The target is the bacterial toxin Doc: MTEPIWINLRVIKAFHDRQINEHGGLPGLRDEGLLLSALSRPENSYHYSDPKPDVAELAAAYGFGLAKNHPFNDANKRTALIAMRLFLKLNGYDLAASPEDKYKTIIRVAASDISENELAQWIRKNLEEIKS

The starting binder is an antibody Fv: VH: EVQLVESGGGLVQPGRSLRLSCTASGFTGSLQLRSWVRQAPGKGLEWVAEIRGKDDGEHTEYAESVKGRFTISRDDSKSIVYLQMNSLRTEDTALYYCTREQVGDEGIPAYAALYMDVWGKGTTVTVSS VL: DIQMTQSPSSVSASVGDRVTITCRASQSKSLLVNWYQQKPGKAPKLLIYASNILESGVPSRFSGSGSGTDFTLTISSLQPEDFASYFCQQTYQVPLTFGGGTKVEME

Computed backbone of the complex, before any changes:
Amino acid sequence: MTEPIWINLRVIKAFHDRQINEHGGLPGLRDEGLLLSALSRPENSYHYSDPKPDVAELAAAYGFGLAKNHPFNDANKRTALIAMRLFLKLNGYDLAASPEDKYKTIIRVAASDISENELAQWIRKNLEEIKS
Amino acid sequence: EVQLVESGGGLVQPGRSLRLSCTASGFTGSLQLRSWVRQAPGKGLEWVAEIRGKDDGEHTEYAESVKGRFTISRDDSKSIVYLQMNSLRTEDTALYYCTREQVGDEGIPAYAALYMDVWGKGTTVTVSS
Amino acid sequence: DIQMTQSPSSVSASVGDRVTITCRASQSKSLLVNWYQQKPGKAPKLLIYASNILESGVPSRFSGSGSGTDFTLTISSLQPEDFASYFCQQTYQVPLTFGGGTKVEME
Repeated sequence: MTEPIWINLRVIKAFHDRQINEHGGLPGLRDEGLLLSALSRPENSYHYSDPKPDVAELAAAYGFGLAKNHPFNDANKRTALIAMRLFLKLNGYDLAASPEDKYKTIIRVAASDISENELAQWIRKNLEEIKS
Repeated sequence: EVQLVESGGGLVQPGRSLRLSCTASGFTGSLQLRSWVRQAPGKGLEWVAEIRGKDDGEHTEYAESVKGRFTISRDDSKSIVYLQMNSLRTEDTALYYCTREQVGDEGIPAYAALYMDVWGKGTTVTVSS
Repeated sequence: DIQMTQSPSSVSASVGDRVTITCRASQSKSLLVNWYQQKPGKAPKLLIYASNILESGVPSRFSGSGSGTDFTLTISSLQPEDFASYFCQQTYQVPLTFGGGTKVEME
């Protein structure tokens, strides 16, 4: 199909800033290279993988990358949830799970209780197409 | 509720300096990404500079036309952003607006783009012999 | 750098007319475009962000669309308060850039 709309670095940094400002935590980047890696991996996967990943696998790559790479001092899990949902909505989908289920899932990713592939399967199960 | 007020504009000769100030009030939420945009008389809008908050190390970026001459800075204790303008040229003559760049509501993150949701009234800088 | 080419530079229209303004980006990225309205002597005001999302309080006669390099702002039925200048903007990367503007004037 058409190439997905990718998450912009400036946008995700702005969302992280809002998470810290509104919900607390230690501000700032721990490692910018890890942020850039987490943001580039889904796009690289789309271009160089065979077969090409679907939208759920790409969203999972964002969420897994941010939760595991831990590029910010705080709010990495909250930012990972935002990134997954942002990517899906930019591309005509939404994540139809409760806020509580979303948060529990990303905690399990961070704790290494579920894999990136298992995260992709959970996203696919809860994927909803946006009409109009 | 959220307001940005610019000050410090005036008439100056080429080669001189001015410092613009932008005071923010009524803010809830983030004041992190702040920018200056200028508009020459009868012309369009030109982005001049931005400064990020402490979350991003207060990084600055400049339009090529002002790089090396203008310096953007911030004093968060006073909710002020400055634009130090050195070596002014006649082509710097413009109405200078300060703005806040914002990202979309967390409830609608799929439509997230950065956008300038708050603008001051502007302060006029005239550079003339 | 991403240049934004806006057309037309001006349009003469009457109340009730449909007005369409176009904006073309010099590069095809994951680009979203903002639209601003500026009335004479006033600061710009955000109308639309992310290409098609209306800012709170903006009348539904305004709409935005587009993807890739081509974006449009449409006013479905022009009202007296809509005579103004309109600017598109990209914020994907620095330098942030605006279109050259479109002045919508009473015929």

The site is largely helical, with charged residues such as Arg10, Asp17 and Arg85 alongside hydrophobic Phe15, Ile82, Leu86 and Leu90, and a loop carrying Ile5, Trp6 and Asn8. Antibody residues are marked VH or VL, and all others are Doc's. Numbering is sequential along each chain. Every structure and change in binding here is computed, not measured.

## VH position 105

How does VH p.Asp105Tyr affect the favourability of binding? It is predicted to go down.

VH Asp105 lies at the fringe of Phe15 and Arg18, and the tyrosine only grazes Arg18. Hydrogen bonds from the VH Gly104 backbone to Arg18 and from VH Asp55 to His16 disappear, suggesting that the ring disturbs the fit without adding useful packing. The aspartate stays.

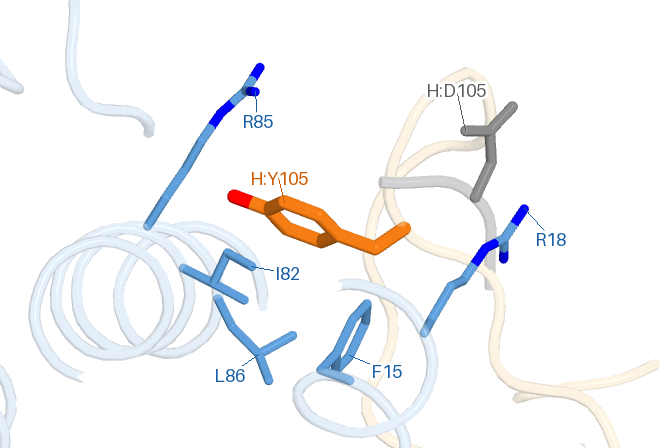
VH p.Asp105Tyr near Phe15 and Arg18, with the old side chain gray, the new one orange and Doc's residues blue. Each close-up shows one of several predicted models, with close polar atoms joined by dashes; a bond that most other predictions lack is treated as absent in the text.

## VH positions 104 and 113, VL position 32

Do VH p.Gly104Met, VH p.Ala113Val and VL p.Leu32Tyr together reduce binding? Yes, the predicted loss is large.

Beforehand, the VH Gly104 backbone bonds to Arg18, VH Ala113 brushes Val11 and VL Leu32 brushes Leu90. Afterwards, the antibody cannot be placed reliably. All three swaps add bulk, so crowding is plausible, but none can be singled out. All are dropped.

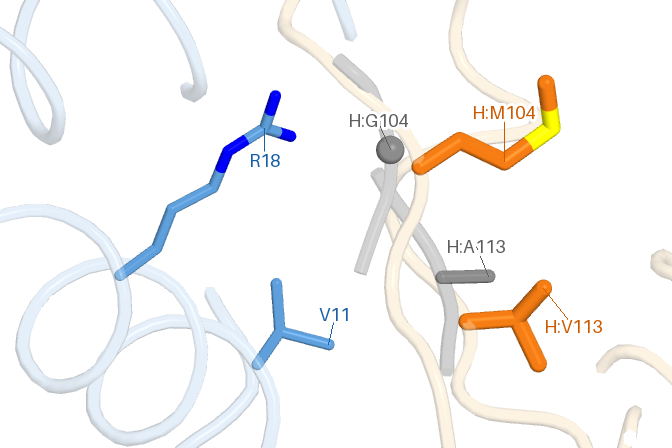
VH p.Gly104Met and VH p.Ala113Val with Val11 and Arg18.

## VH position 30

Is binding preserved, improved or reduced after VH p.Ser30Leu? It is expected to be preserved.

Leucine cannot make serine's hydrogen bond to Asp17 and merely skims Asn21. Packing on Asp17 passes from VH Gln32 and VH Asp55 to VH Leu31, which may compensate. The serine is retained.

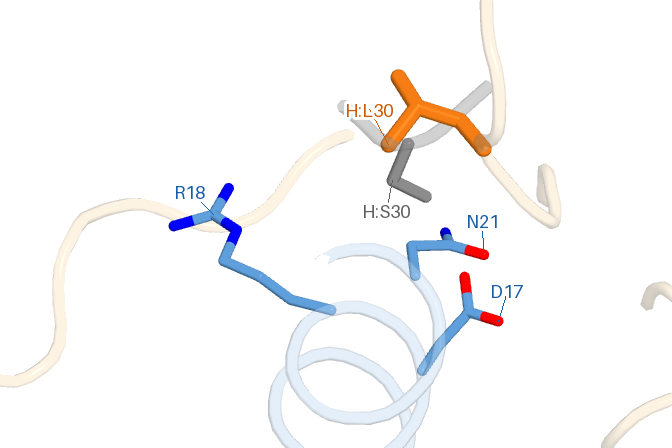
VH p.Ser30Leu beside Asp17, Arg18 and Asn21.

## VH position 50

Which way does binding move with VH p.Glu50Arg? Steeply downward, in the prediction.

The glutamate forms a salt bridge with Arg10. Reversing its charge would set two positive groups together, which probably explains why no dependable pose emerges. The swap is discarded.

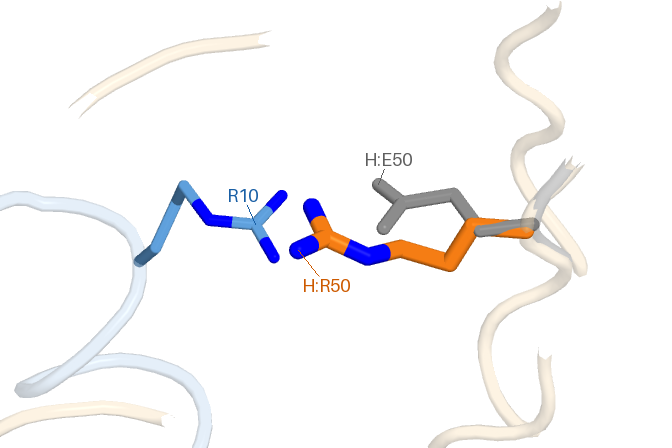
VH p.Glu50Arg near Arg10, with the variant laid onto the earlier pose.

## VH positions 32 and 104, VL position 30

What do VH p.Gln32Gly, VH p.Gly104His and VL p.Ser30Asp mean for target engagement? Little change is predicted.

VH position 32 gives up packing on Asp17, and VH position 104 loses its backbone bond to Arg18. VL Asp30, like the serine, rests against Ile5 and bonds to the Trp6 backbone. New contacts, including VH Leu114 against Ala14, may offset the losses. The starting design stands.

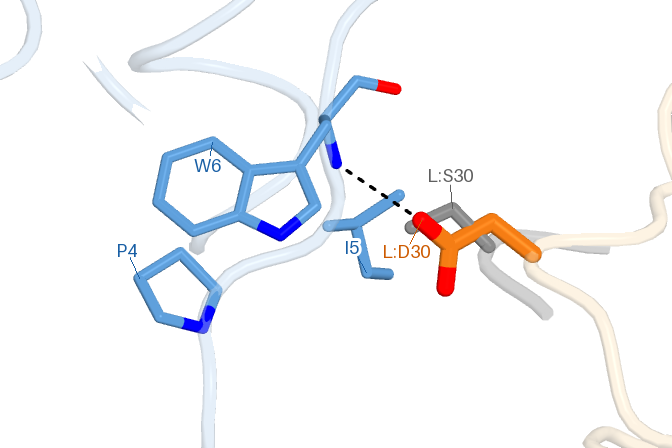
VL p.Ser30Asp beside Pro4, Ile5 and Trp6.

## VH position 114

What happens to the favourability of binding with VH p.Leu114Glu? It is computed to fall sharply.

The leucine lies against Arg10, so an acid might seem a natural replacement, yet the variant has no trustworthy pose. Arginine also has a hydrocarbon stem, and this spot may need nonpolar cover more than another charge. Leucine stays.

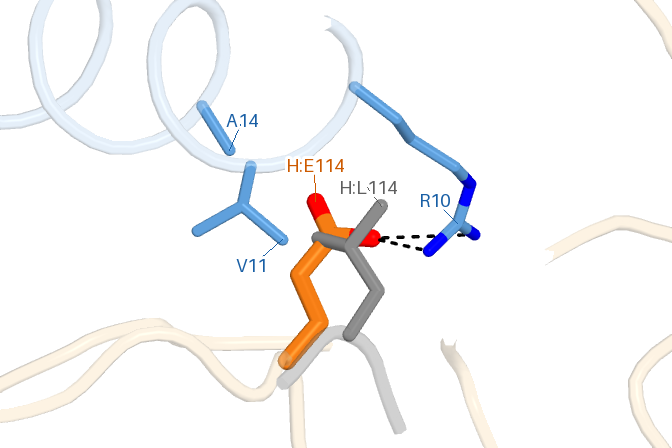
VH p.Leu114Glu with Arg10, Val11 and Ala14.

## VH positions 55, 106 and 107

Do VH p.Asp55Ala, VH p.Glu106Leu and VH p.Gly107Asp reduce binding? No, they increase predicted binding.

VH Asp55 hydrogen-bonds to His16 but sits near the like charge of Asp17. Alanine gives up that bond, removes the charge and nestles against Asp17 and Ile20. Where VH Glu106 meets only Ile82, leucine also reaches Phe15, Arg85 and Leu86, a mostly hydrophobic patch. VH Asp107 turns a faint contact with Arg85 into a salt bridge.

Each swap could contribute, though their shares are unknown. Together they form the best design so far.

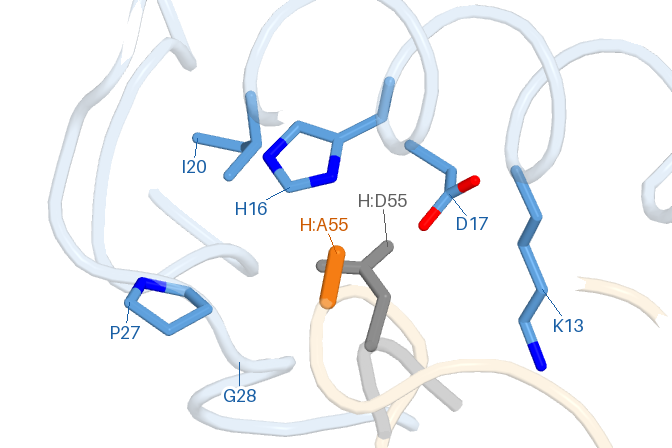
VH p.Asp55Ala among His16, Asp17, Ile20 and Gly28.

## VH positions 50, 105 and 106

Is binding preserved, improved or reduced after VH p.Glu50Tyr, VH p.Asp105Glu and VH p.Leu106Asp? It is predicted to be greatly reduced.

VH Tyr50 trades the Arg10 salt bridge for a hydrogen bond and packing. VH Asp106 abandons the hydrophobic patch, its backbone bonding to Arg18, while VH position 105 still just grazes Arg18. The lost bridge and lost leucine packing are both plausible causes. None of these swaps is kept.

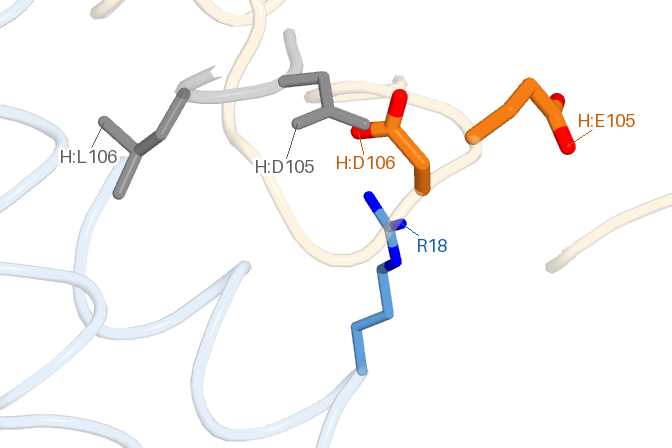
VH p.Leu106Asp and VH p.Asp105Glu near Arg18, with the old binder laid onto the new pose.

## VL position 92

In which direction does VL p.Tyr92Asn move binding? Upward, as modelled.

Asparagine keeps the backbone hydrogen bond to Asn8 but loses tyrosine's packing there, which hardly explains a gain. The benefit may be indirect: VL Lys29 forms a salt bridge with Glu43, and VL Ser30 recovers a bond to the Trp6 backbone. The swap is carried forward.

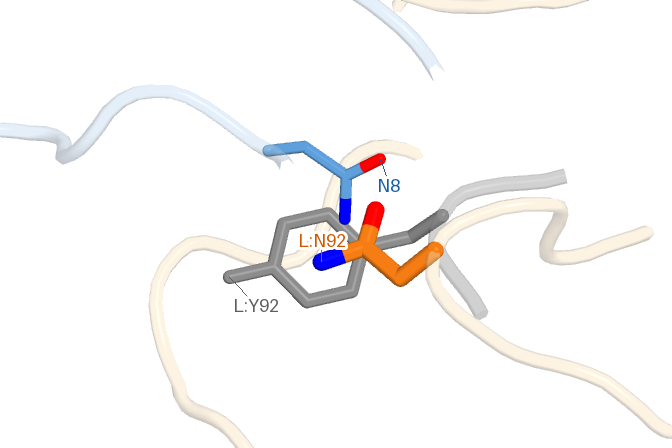
VL p.Tyr92Asn beside Asn8.

## VL position 32

What does VL p.Leu32Phe do to target engagement? Stronger engagement is predicted.

In the best design so far, this leucine has no lasting contact with Doc. Phenylalanine reaches both Ile5 and Leu90, apparently filling a hydrophobic gap. VH Tyr111 also settles against Phe15, and VH Leu114 against Val11. The swap is adopted.

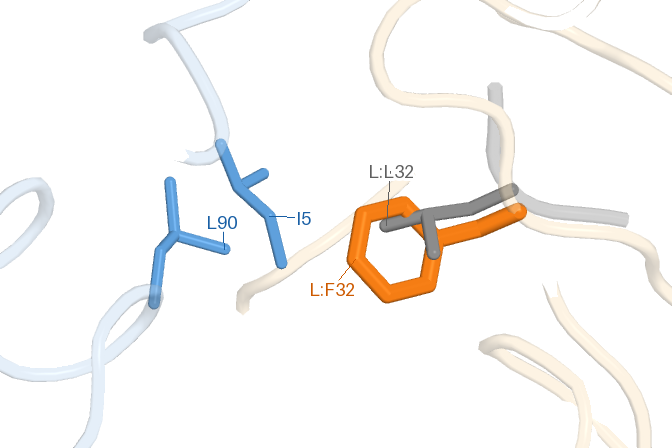
VL p.Leu32Phe with Ile5 and Leu90.

## VH position 112

How is the favourability of binding affected by VH p.Ala112Ile? It is expected to decline.

Alanine lightly touches Val11 and Leu90. Isoleucine presses on Leu90, but VH Leu114 loses its packing with Val11. The branched side chain may gain its contact at a neighbour's expense, and alanine stays.

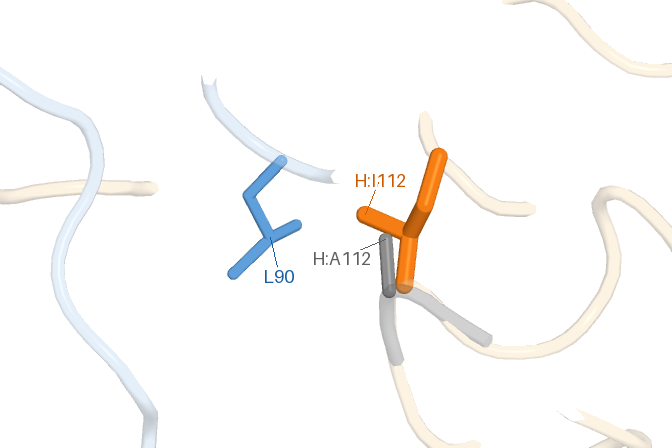
VH p.Ala112Ile beside Leu90.

## VH positions 31, 110 and 112

Do VH p.Leu31His, VH p.Ala110Gly and VH p.Ala112Ile reduce binding? No, predicted binding holds.

VH His31 skims Asp17 and Asn21 as leucine does, and VH Gly110 comes just within reach of Lys89. This time VH Ile112 lies against Phe15 and Leu86, while VH Tyr111 leaves them for Ile5. The accompanying swaps seem to accommodate the isoleucine, but the variant is not adopted.

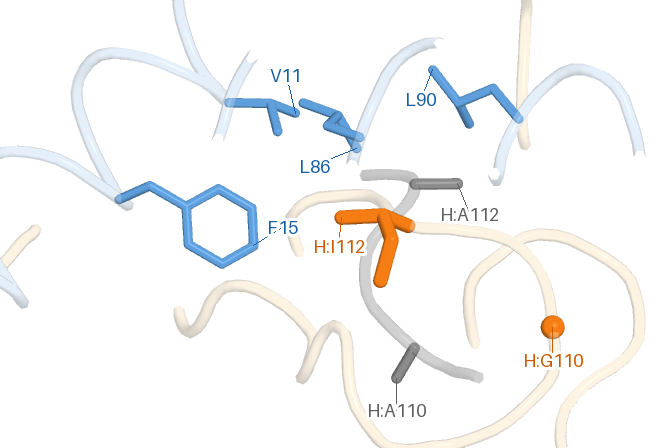
VH p.Ala112Ile and VH p.Ala110Gly with Val11, Phe15, Leu86 and Leu90.

## VH position 33

Does VH p.Leu33Trp preserve, improve or reduce binding? It preserves computed binding.

Leucine only brushes Arg10, whereas tryptophan covers Lys13 and Ala14 and hydrogen-bonds to Asp17. The contacts do not explain why this brings no gain. Leucine remains.

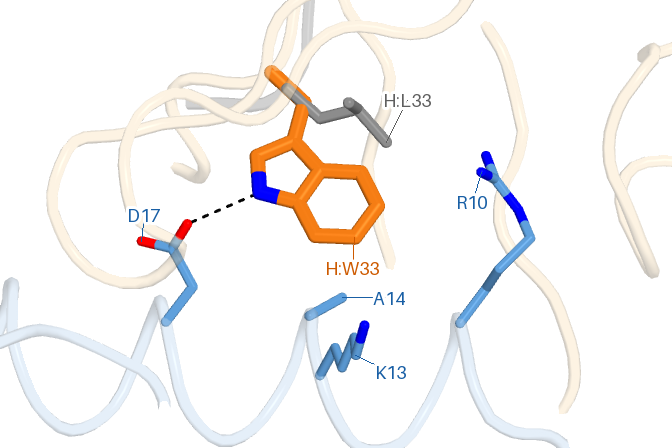
VH p.Leu33Trp among Arg10, Lys13, Ala14 and Asp17.

## VL position 30

Which way does binding go with VL p.Ser30Glu? The prediction points downward.

Glutamate still meets Ile5 but loses serine's bond to the Trp6 backbone, and VL Phe32 slips off Ile5. Aspartate keeps that bond in an earlier combination, so length may matter more than charge. Serine stays.

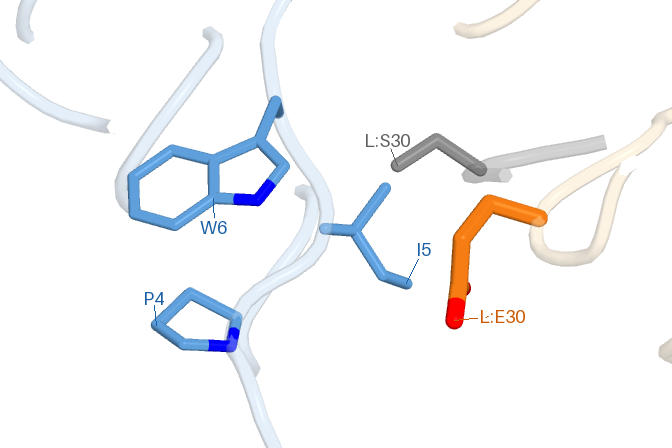
VL p.Ser30Glu beside Pro4, Ile5 and Trp6.

## VH position 31

What follows for target engagement from VH p.Leu31His alone? No real change is expected.

Histidine rests against Asn21, where leucine only grazes Asn21 and Asp17. This seemingly peripheral position tolerates either, and the best design so far is unchanged.

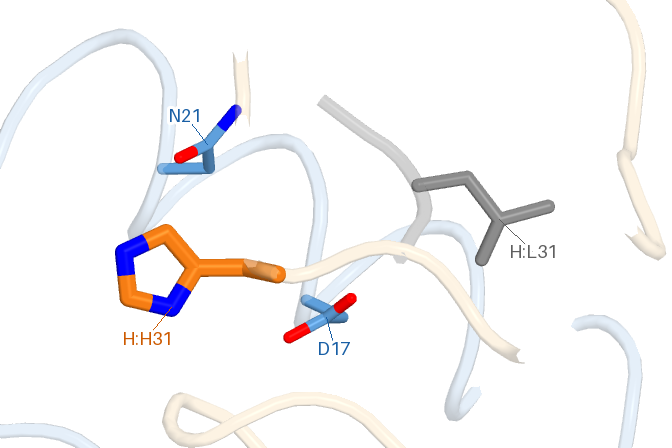
VH p.Leu31His near Asp17 and Asn21, with the old binder laid onto the new pose.

## VH positions 31, 33 and 112

How does the favourability of binding respond to VH p.Leu31His, VH p.Leu33Trp and VH p.Ala112Ile together? It is predicted to drop a long way.

The antibody shifts on Doc. VH His31 has no stable contact, VH Trp33 meets Ala14 without bonding to Asp17, and VH Ile112 lies against Lys89 and Leu90. Despite new contacts with Arg18, VH Ala55 loses its packing on Asp17 and Ile20. Singly, two of these swaps are neutral and one is harmful, so their effects appear to compound. The variant is dropped.

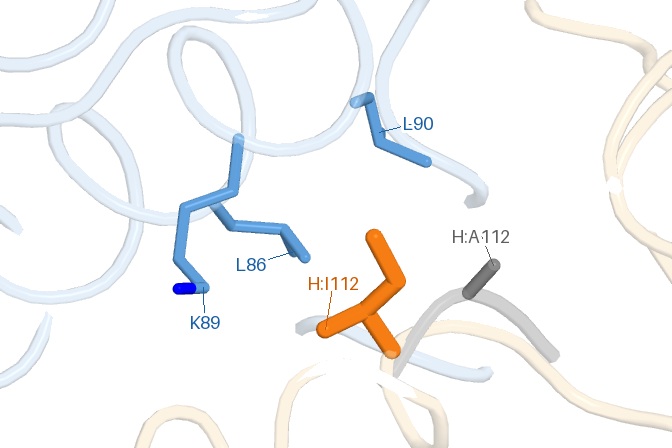
VH p.Ala112Ile with Leu86, Lys89 and Leu90.

## What Doc wants from a binder

The best design overall carries VH p.Asp55Ala, VH p.Glu106Leu, VH p.Gly107Asp, VL p.Tyr92Asn and VL p.Leu32Phe. Its interface is confidently modelled, and its predicted binding is far better than the starting design's.

Its sequence is: VH: EVQLVESGGGLVQPGRSLRLSCTASGFTGSLQLRSWVRQAPGKGLEWVAEIRGKADGEHTEYAESVKGRFTISRDDSKSIVYLQMNSLRTEDTALYYCTREQVGDLDIPAYAALYMDVWGKGTTVTVSS VL: DIQMTQSPSSVSASVGDRVTITCRASQSKSLFVNWYQQKPGKAPKLLIYASNILESGVPSRFSGSGSGTDFTLTISSLQPEDFASYFCQQTNQVPLTFGGGTKVEME

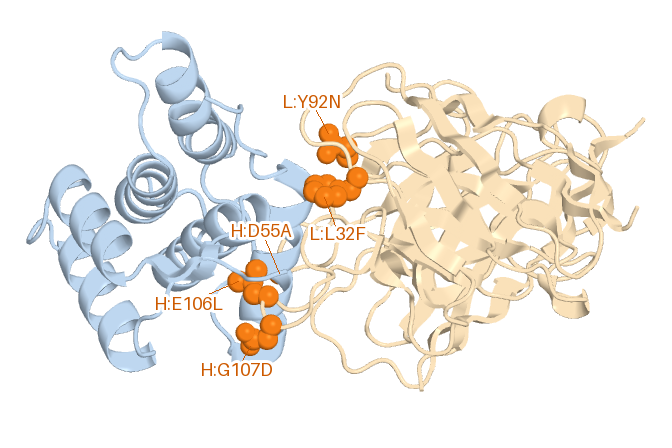
The whole final complex, with Doc pale blue, the antibody pale orange and side chains that differ from the start as orange spheres.

Around Arg10, the predictions favour acids at VH positions 50 and 101, with nonpolar cover from VH Leu114. On the patch around Phe15 and Leu86, they favour hydrophobic or aromatic residues, namely VH Val103, VH Leu106 and VH Tyr111, with VL Phe32 spanning Ile5 and Leu90. A small neutral VH Ala55 near Asp17 and an acidic VH Asp107 near Arg85 are favoured as a set with VH Leu106. Compact polar residues, VL Ser30 and VL Asn92, suit the loop bearing Trp6 and Asn8.

The predictions argue against a positive charge at VH position 50, an acid at VH position 114 and, less certainly, an acid at VH position 106. They also disfavour VH Tyr105, VL Glu30 and, in most settings tried, VH Ile112, particularly alongside both VH His31 and VH Trp33.